Mutating a minibinder against a MarR family regulator

The target is a MarR family winged helix-turn-helix transcriptional regulator from Enterobacterales, possibly just one domain of it. The site is mostly helical, with an exposed hydrophobic stretch, nearby charged residues and a loop near the end of the chain.

Target sequence: MFSSEISEFRYQLTRLARQLRRISQNDPQSWSRMLVVSAIDRMGNNVTPSELAMAEDIYSSNLAVILRQLEEEGMVERKTDATDRRKTRVRLTEKGCSVLAETPR

Starting binder, with 93 residues in three helices: SQPEQLAAVRRQLAEYRATRARVEKLPNRTLKAQLTENAAILSPIFFALLSIIKKGKVPEALIDELVATVKRFVKTFARLVTKAEEIDEAEQQ

Here is the predicted structure of the unmutated complex.
């Protein structure tokens, strides 16, 4: 019974996400970029691309393109992993986080 | 107005993050997994809505409706997590 309430809410969430995706449709990669940005934030802002690919069920080649674009725009940055120097960790920059900041000018 | 709409969504994002942290602490693995999935779907909604508002190409009335919907969903998410916590607490007694 309670588990079905959680599932019903999931369907409502999915419908809203679909509506927002349609509103955003001038750029087909716009939603994919939002998924990646939100996943980095949700997963502790210190993730490997491999962890992101698995969590978002995205082919590694598509993710690599999105991350490169985000890095070029200054939205994400890469750091060498503290425990395995062959790995990189990805995080949102202050600019990437400032989607949250309101700066009326 | 755009500044008020952005502020409203940011407040909801903060509430969502606090609620998401509570999900991480749930002992019931099935409820935790289900609520974590809800959190994952809700997360990009905030970023998409903030982007839509900042671009300024969507009528204010539609943005107000979307913000209201997000507010309701954040409340629903919090209520479901509270109920999950109550179920877990009852199981320990």

All structures and binding changes here come from computer prediction, with nothing measured in the lab. Each design adds mutations to the best design so far, initially the starting binder. Residues belong to the binder unless labelled as the target's.

The first design combines Y16D and K83E. Y16 grazes target R42, while K83 touches target F2 and forms a salt bridge with target E5. The pair leaves predicted affinity unchanged. D16 makes no steady contact, and E83 keeps F2 but puts a negative charge near E5, so that salt bridge seems dispensable.

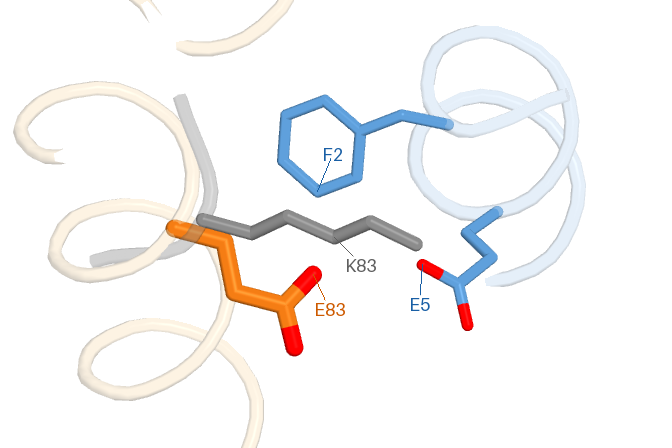
K83E beside target F2 and E5, with the old side chain gray, the new one orange and target residues blue. Here and below, any dashes link polar atoms that lie close in one sampled model; the discussion ignores those that don't recur across predictions.

Next come R20L and L42E. R20 pairs with target D41 and touches target R42, and L42 rests on target L13. Predicted binding comes out weaker than for the best design so far. L20 loses the salt bridge and has no steady partner, while E42 brings a carboxylate against the hydrophobic L13. Either could be costly.

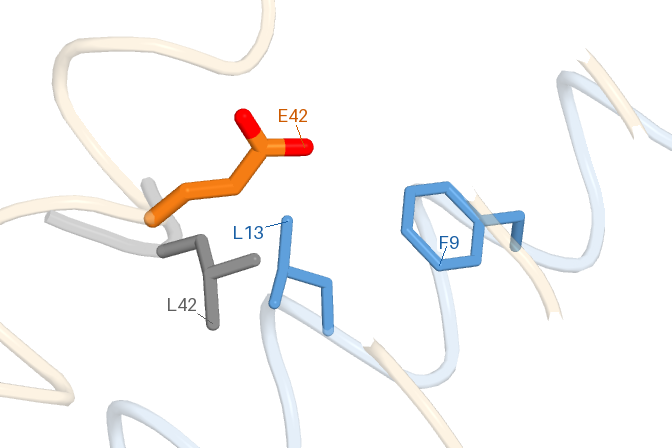
L42E with target F9 and L13.

F73D is tried with K83E. F73 covers target F9, Q12, L13 and L16, and K83 meets target F2 and E5. In the model, this neither helps nor hurts binding. D73 reaches only F9 and L13, and E83 again sits near E5. The contacts don't explain why trading an aromatic ring for a charge is tolerated here.

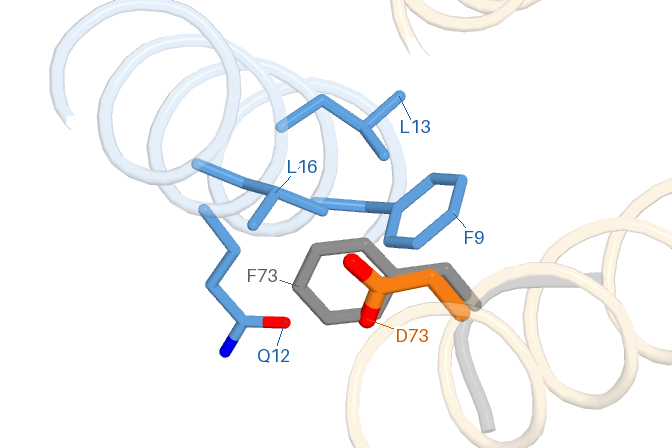
F73D with target F9, Q12, L13 and L16.

E4Q and I45L change a residue with no steady contact and one lying against target L16, A17 and L20. This variant is predicted to associate about as readily as the best design so far. Q4 stays free, and L45 keeps those partners and adds target W31. Similar size and hydrophobicity probably make the swap easy.

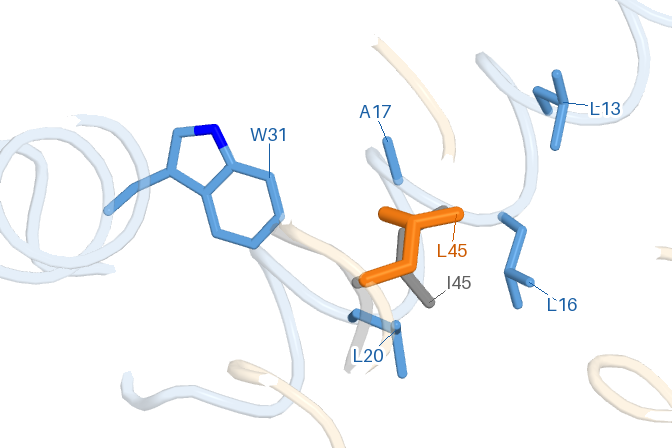
I45L with target L13, L16, A17, L20 and W31.

N38M and L80M introduce methionines. N38 hydrogen-bonds to the backbone of target I6 and touches target F9, R10 and L13, while L80 meets target F2, E5, I6 and F9. The outcome is no real change in computed binding. Both methionines keep the same neighbors, and nonpolar contact may offset the lost hydrogen bond at 38.

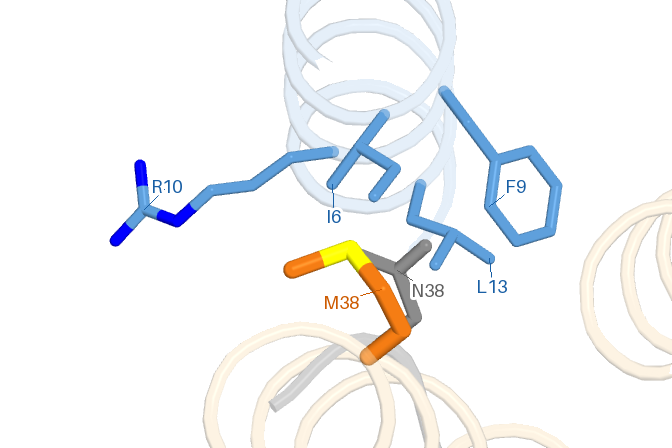
N38M with target I6, F9, R10 and L13.

Then come A7G, at a position with no steady contact, and E37Q, where the glutamate leans on target R10. Predicted affinity stays about where it is. G7 remains out of contact, and Q37 hydrogen-bonds to target R10, which suggests a neutral polar group serves as well as an acid.

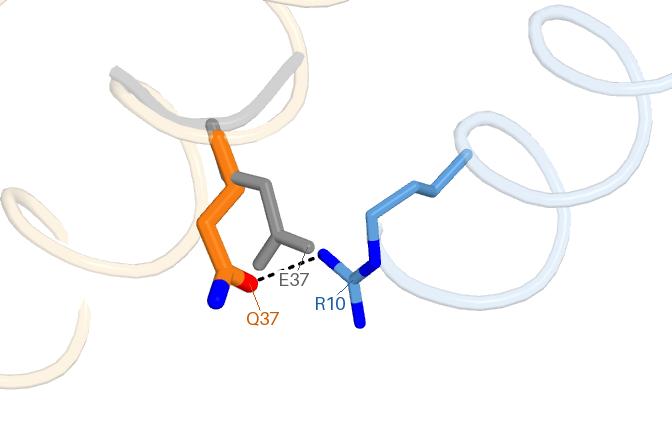
E37Q with target R10.

N38P and K54P replace two backbone-binding side chains: N38 bonds to target I6, and K54 to target S98, V99 and A101. Modelled binding comes out about equal to the best design so far. P38 touches only target I6 and F9, and P54 has no steady contact. Those bonds appear optional here, though proline can strain a real helix.

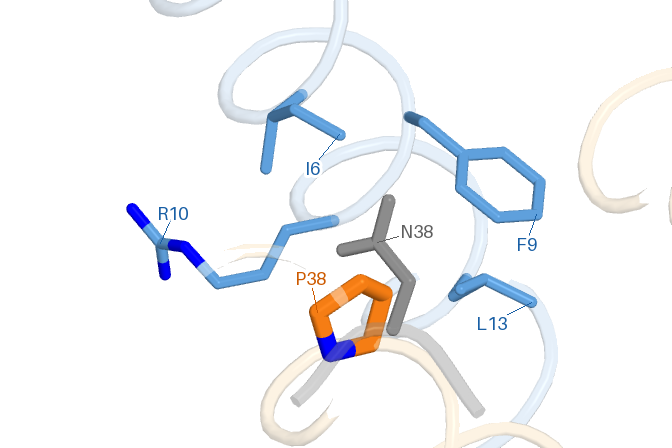
N38P with target I6, F9, R10 and L13.

R20M and L80V alter the arginine paired with target D41 and the leucine among target F2, E5, I6 and F9. Together they hurt predicted binding badly. The model cannot place the binder reliably, so new contacts can't be read. Losing the salt bridge is a plausible cause, since R20L also appears in a weaker design, but the shorter valine may contribute.

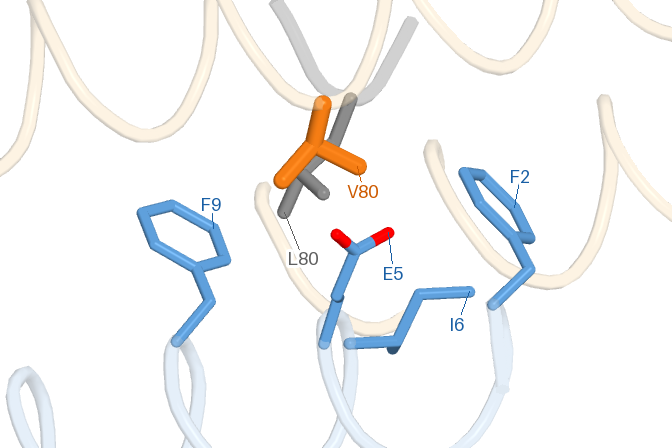
L80V with target F2, E5, I6 and F9.

L6F and L66Y add aromatic rings. L6 has no steady partner, and L66 touches target L20. The variant is expected to bind about as well as the best design so far. F6 reaches target L100, and Y66 spreads across target L16, L20 and I23, so extra contact doesn't automatically improve the prediction.

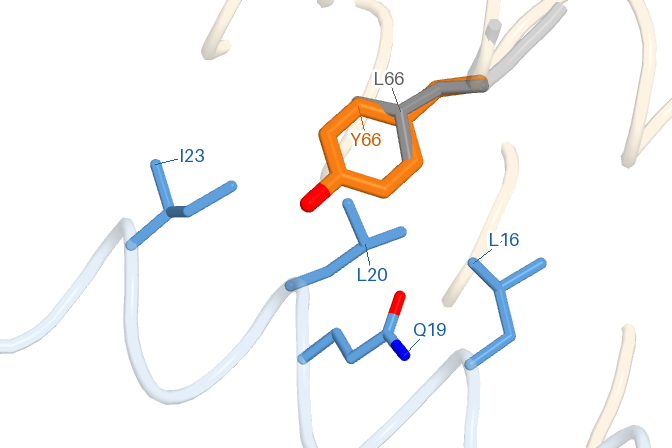
L66Y with target L16, Q19, L20 and I23.

K83A and I87S shorten two side chains touching target F2, with K83 also bridging to target E5. The result is no real change in predicted binding. A83 still meets F2 without the salt bridge, and S87 only brushes F2. This end of the third helix looks forgiving.

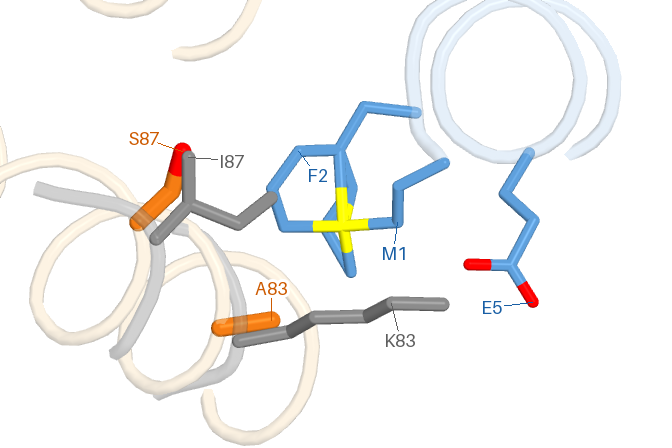
K83A and I87S with target M1, F2 and E5.

I45V and A84V shrink the residue against target L16, A17 and L20 and enlarge one touching target F2. Computed affinity holds steady. Both valines keep their predecessors' partners, and position 45 seems to accept valine, leucine or isoleucine alike.

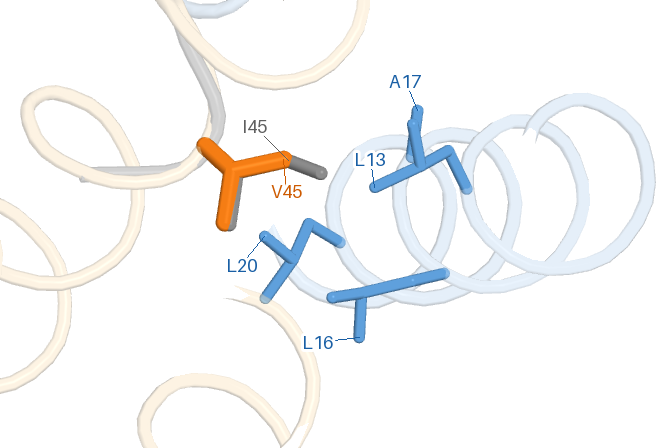
I45V with target L13, L16, A17 and L20.

With Q2E and L66I, one old residue has no steady contact and the other meets target L20. Predicted binding roughly matches the best design so far. E2 stays free and I66 still touches target L20, probably preserving the same hydrophobic contact.

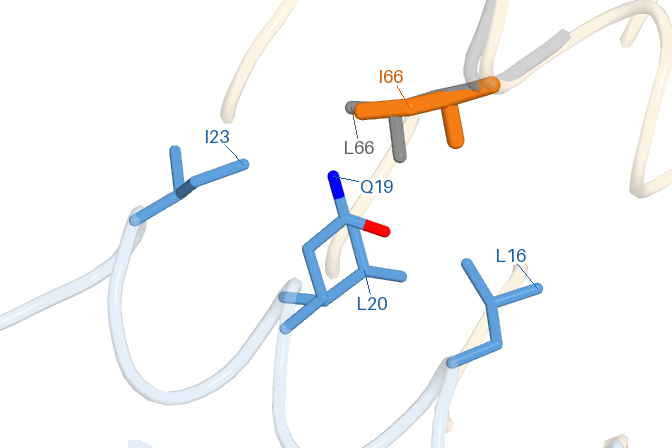
L66I with target L16, Q19, L20 and I23.

L35M and A48E follow. L35 touches target I6, and A48 faces target L20 and W31. The pair neither helps nor hurts modelled binding. M35 adds target F2, while E48 keeps both partners and hydrogen-bonds to target S24. Polar contacts shift elsewhere too, including a lost bond between Q34 and target S3, so gains and losses may cancel.

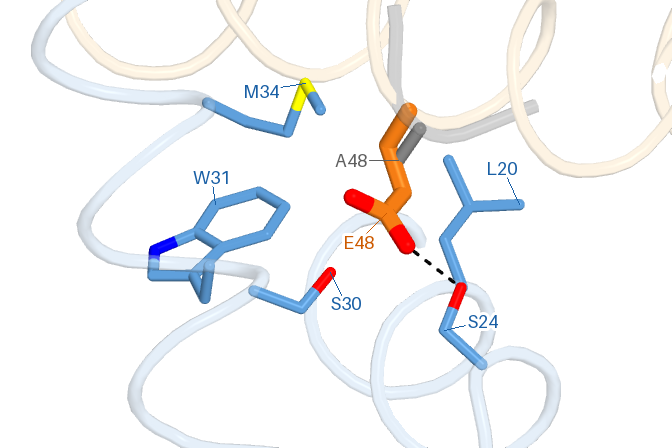
A48E with target L20, S24, S30, W31 and M34.

In R10K and L31V, the original arginine bonds to the backbone of target L100 and A101, and the leucine rests on target F2. The variant is predicted to associate as readily as the best design so far. K10 only skims target S98, and V31 skims target F2 and I6. Neither original contact appears essential.

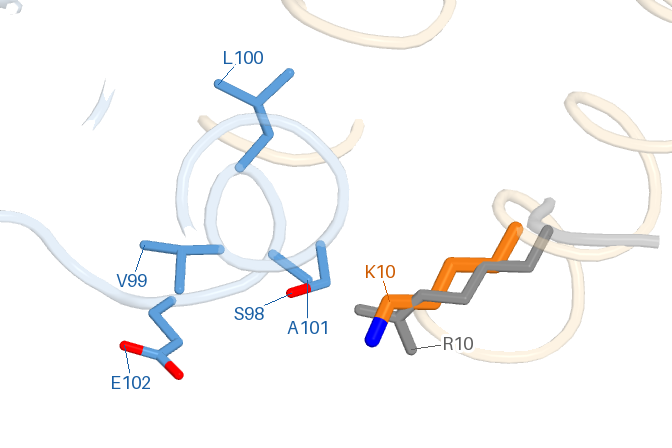
R10K with target S98, V99, L100, A101 and E102.

P44D comes with K54A. P44 sits against target W31, L35 and S38, and K54 bonds to the backbone of the target's terminal loop. The outcome is a gain in predicted binding, making this the best design so far. D44 forms a salt bridge with target R42 and hydrogen-bonds to target S38 through both backbone and side chain. S43 also bonds to S38, and A54 touches target L100. Aspartate supplies a charge and a backbone NH that proline lacks, which plausibly explains the gain, though it isn't tested alone.

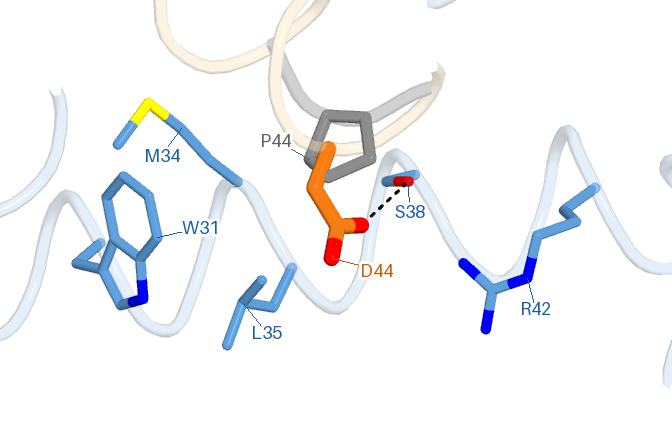
P44D with target W31, M34, L35, S38 and R42.

F47Y and A48P go onto that design, where F47 touches target V37, S38 and D41, and A48 touches target L20, W31 and M34. They raise predicted affinity and are carried forward too. Y47 adds target M34 and V99 and hydrogen-bonds to D41. P48 stays against W31 and M34, while L49 picks up target L20. The tyrosine hydroxyl suits the neighboring acid and proline offers a compact nonpolar surface, so either may contribute.

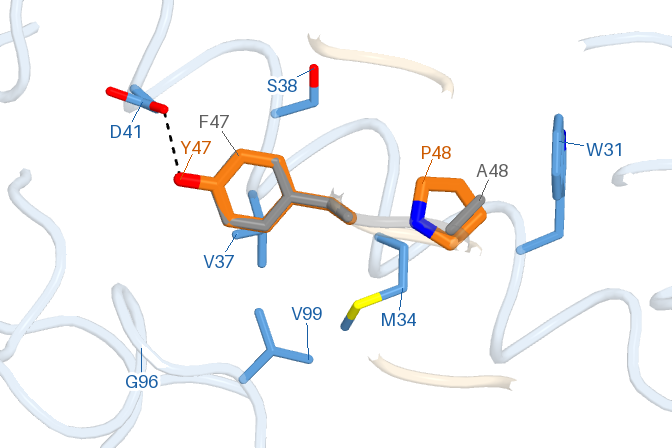
F47Y and A48P with target W31, M34, V37, S38, D41 and V99.

L6S and N38L change a leucine with no steady contact and the asparagine bonded to the backbone of target I6. Predicted binding comes out far weaker than for the best design so far. S6 remains free, and L38 touches target I6, F9 and R10 but loses that bond and target L13. Elsewhere, R20 loses its salt bridge to target D41, and D44 sits near the like-charged target E56. Since earlier designs tolerate methionine and proline at 38, the missing hydrogen bond alone is a poor explanation, and the cause stays uncertain.

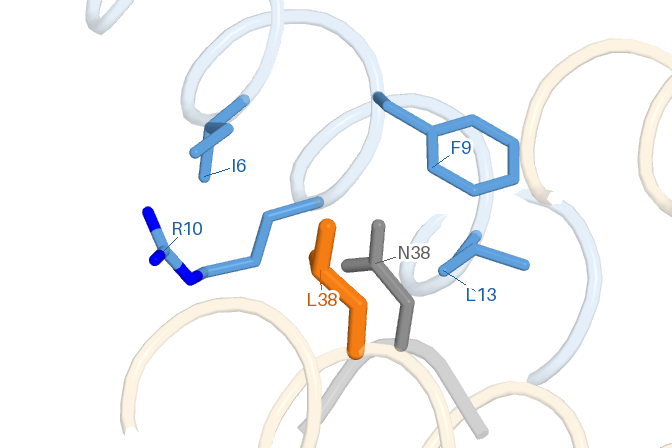
N38L with target I6, F9, R10 and L13.

Y47S is paired with L80F. Y47 lies among target M34, V37, S38, D41 and V99, bonding to D41, while L80 touches target F2 and F9. This hurts computed binding severely. The binder shifts, S47 has no steady contact, and R17 loses its salt bridge to target D41. F80 keeps both partners and adds target E5 and I6. Removing the tyrosine ring is the likelier cause, though a bulkier residue at 80 could also displace the binder.

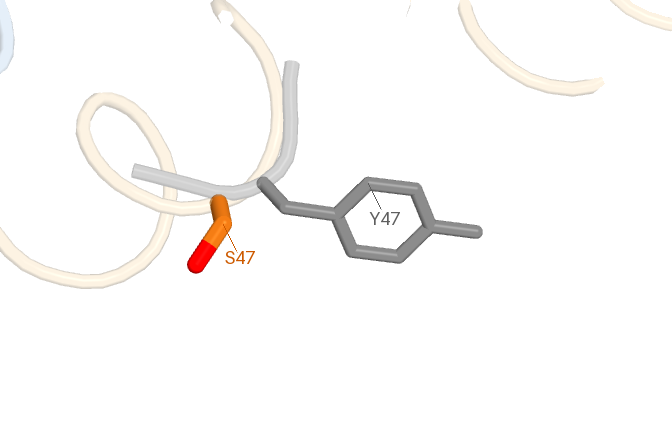
Y47S, with the old binder laid onto the new pose and no target residue close enough to draw.

The best design overall carries P44D, F47Y, A48P and K54A. It is predicted to bind far better than the starting binder, and its interface is modelled with confidence.

Final sequence: SQPEQLAAVRRQLAEYRATRARVEKLPNRTLKAQLTENAAILSDIFYPLLSIIAKGKVPEALIDELVATVKRFVKTFARLVTKAEEIDEAEQQ

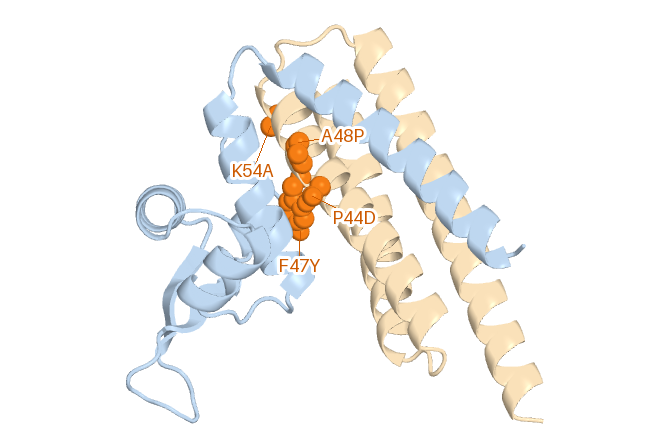
The final complex, with the target pale blue, the binder pale orange and side chains that differ from the start as orange spheres.

The predictions favor a binder whose middle helix matches the polar patch at target S38, D41 and R42. That means aspartate at 44 for S38 and R42, serine at 43 for S38, and tyrosine at 47 to cover nonpolar surface while bonding to D41. Arginines at 17 and 20 pair with D41 from the first helix. Proline at 48 sits against target W31 and M34, and alanine at 54 against target L100, though each is only tested with a partner mutation.

Around that patch, the favored design covers the target's hydrophobic stretch with nonpolar side chains: I41, L42 and I45 on target L13, L49 and I52 on target L20, and F77 and L80 on target F9. Asparagine is the safest choice at 38. Positions 10, 45, 66, 83 and 87, and even 73, tolerate the changes tried without a predicted gain.

The changes to avoid are those found in designs with weaker predicted binding: replacing R20 with a nonpolar residue, putting an acid at 42, cutting Y47 down to serine, using valine or phenylalanine at 80, and combining L6S with N38L. All come from double mutations, so the blame on any single one is tentative.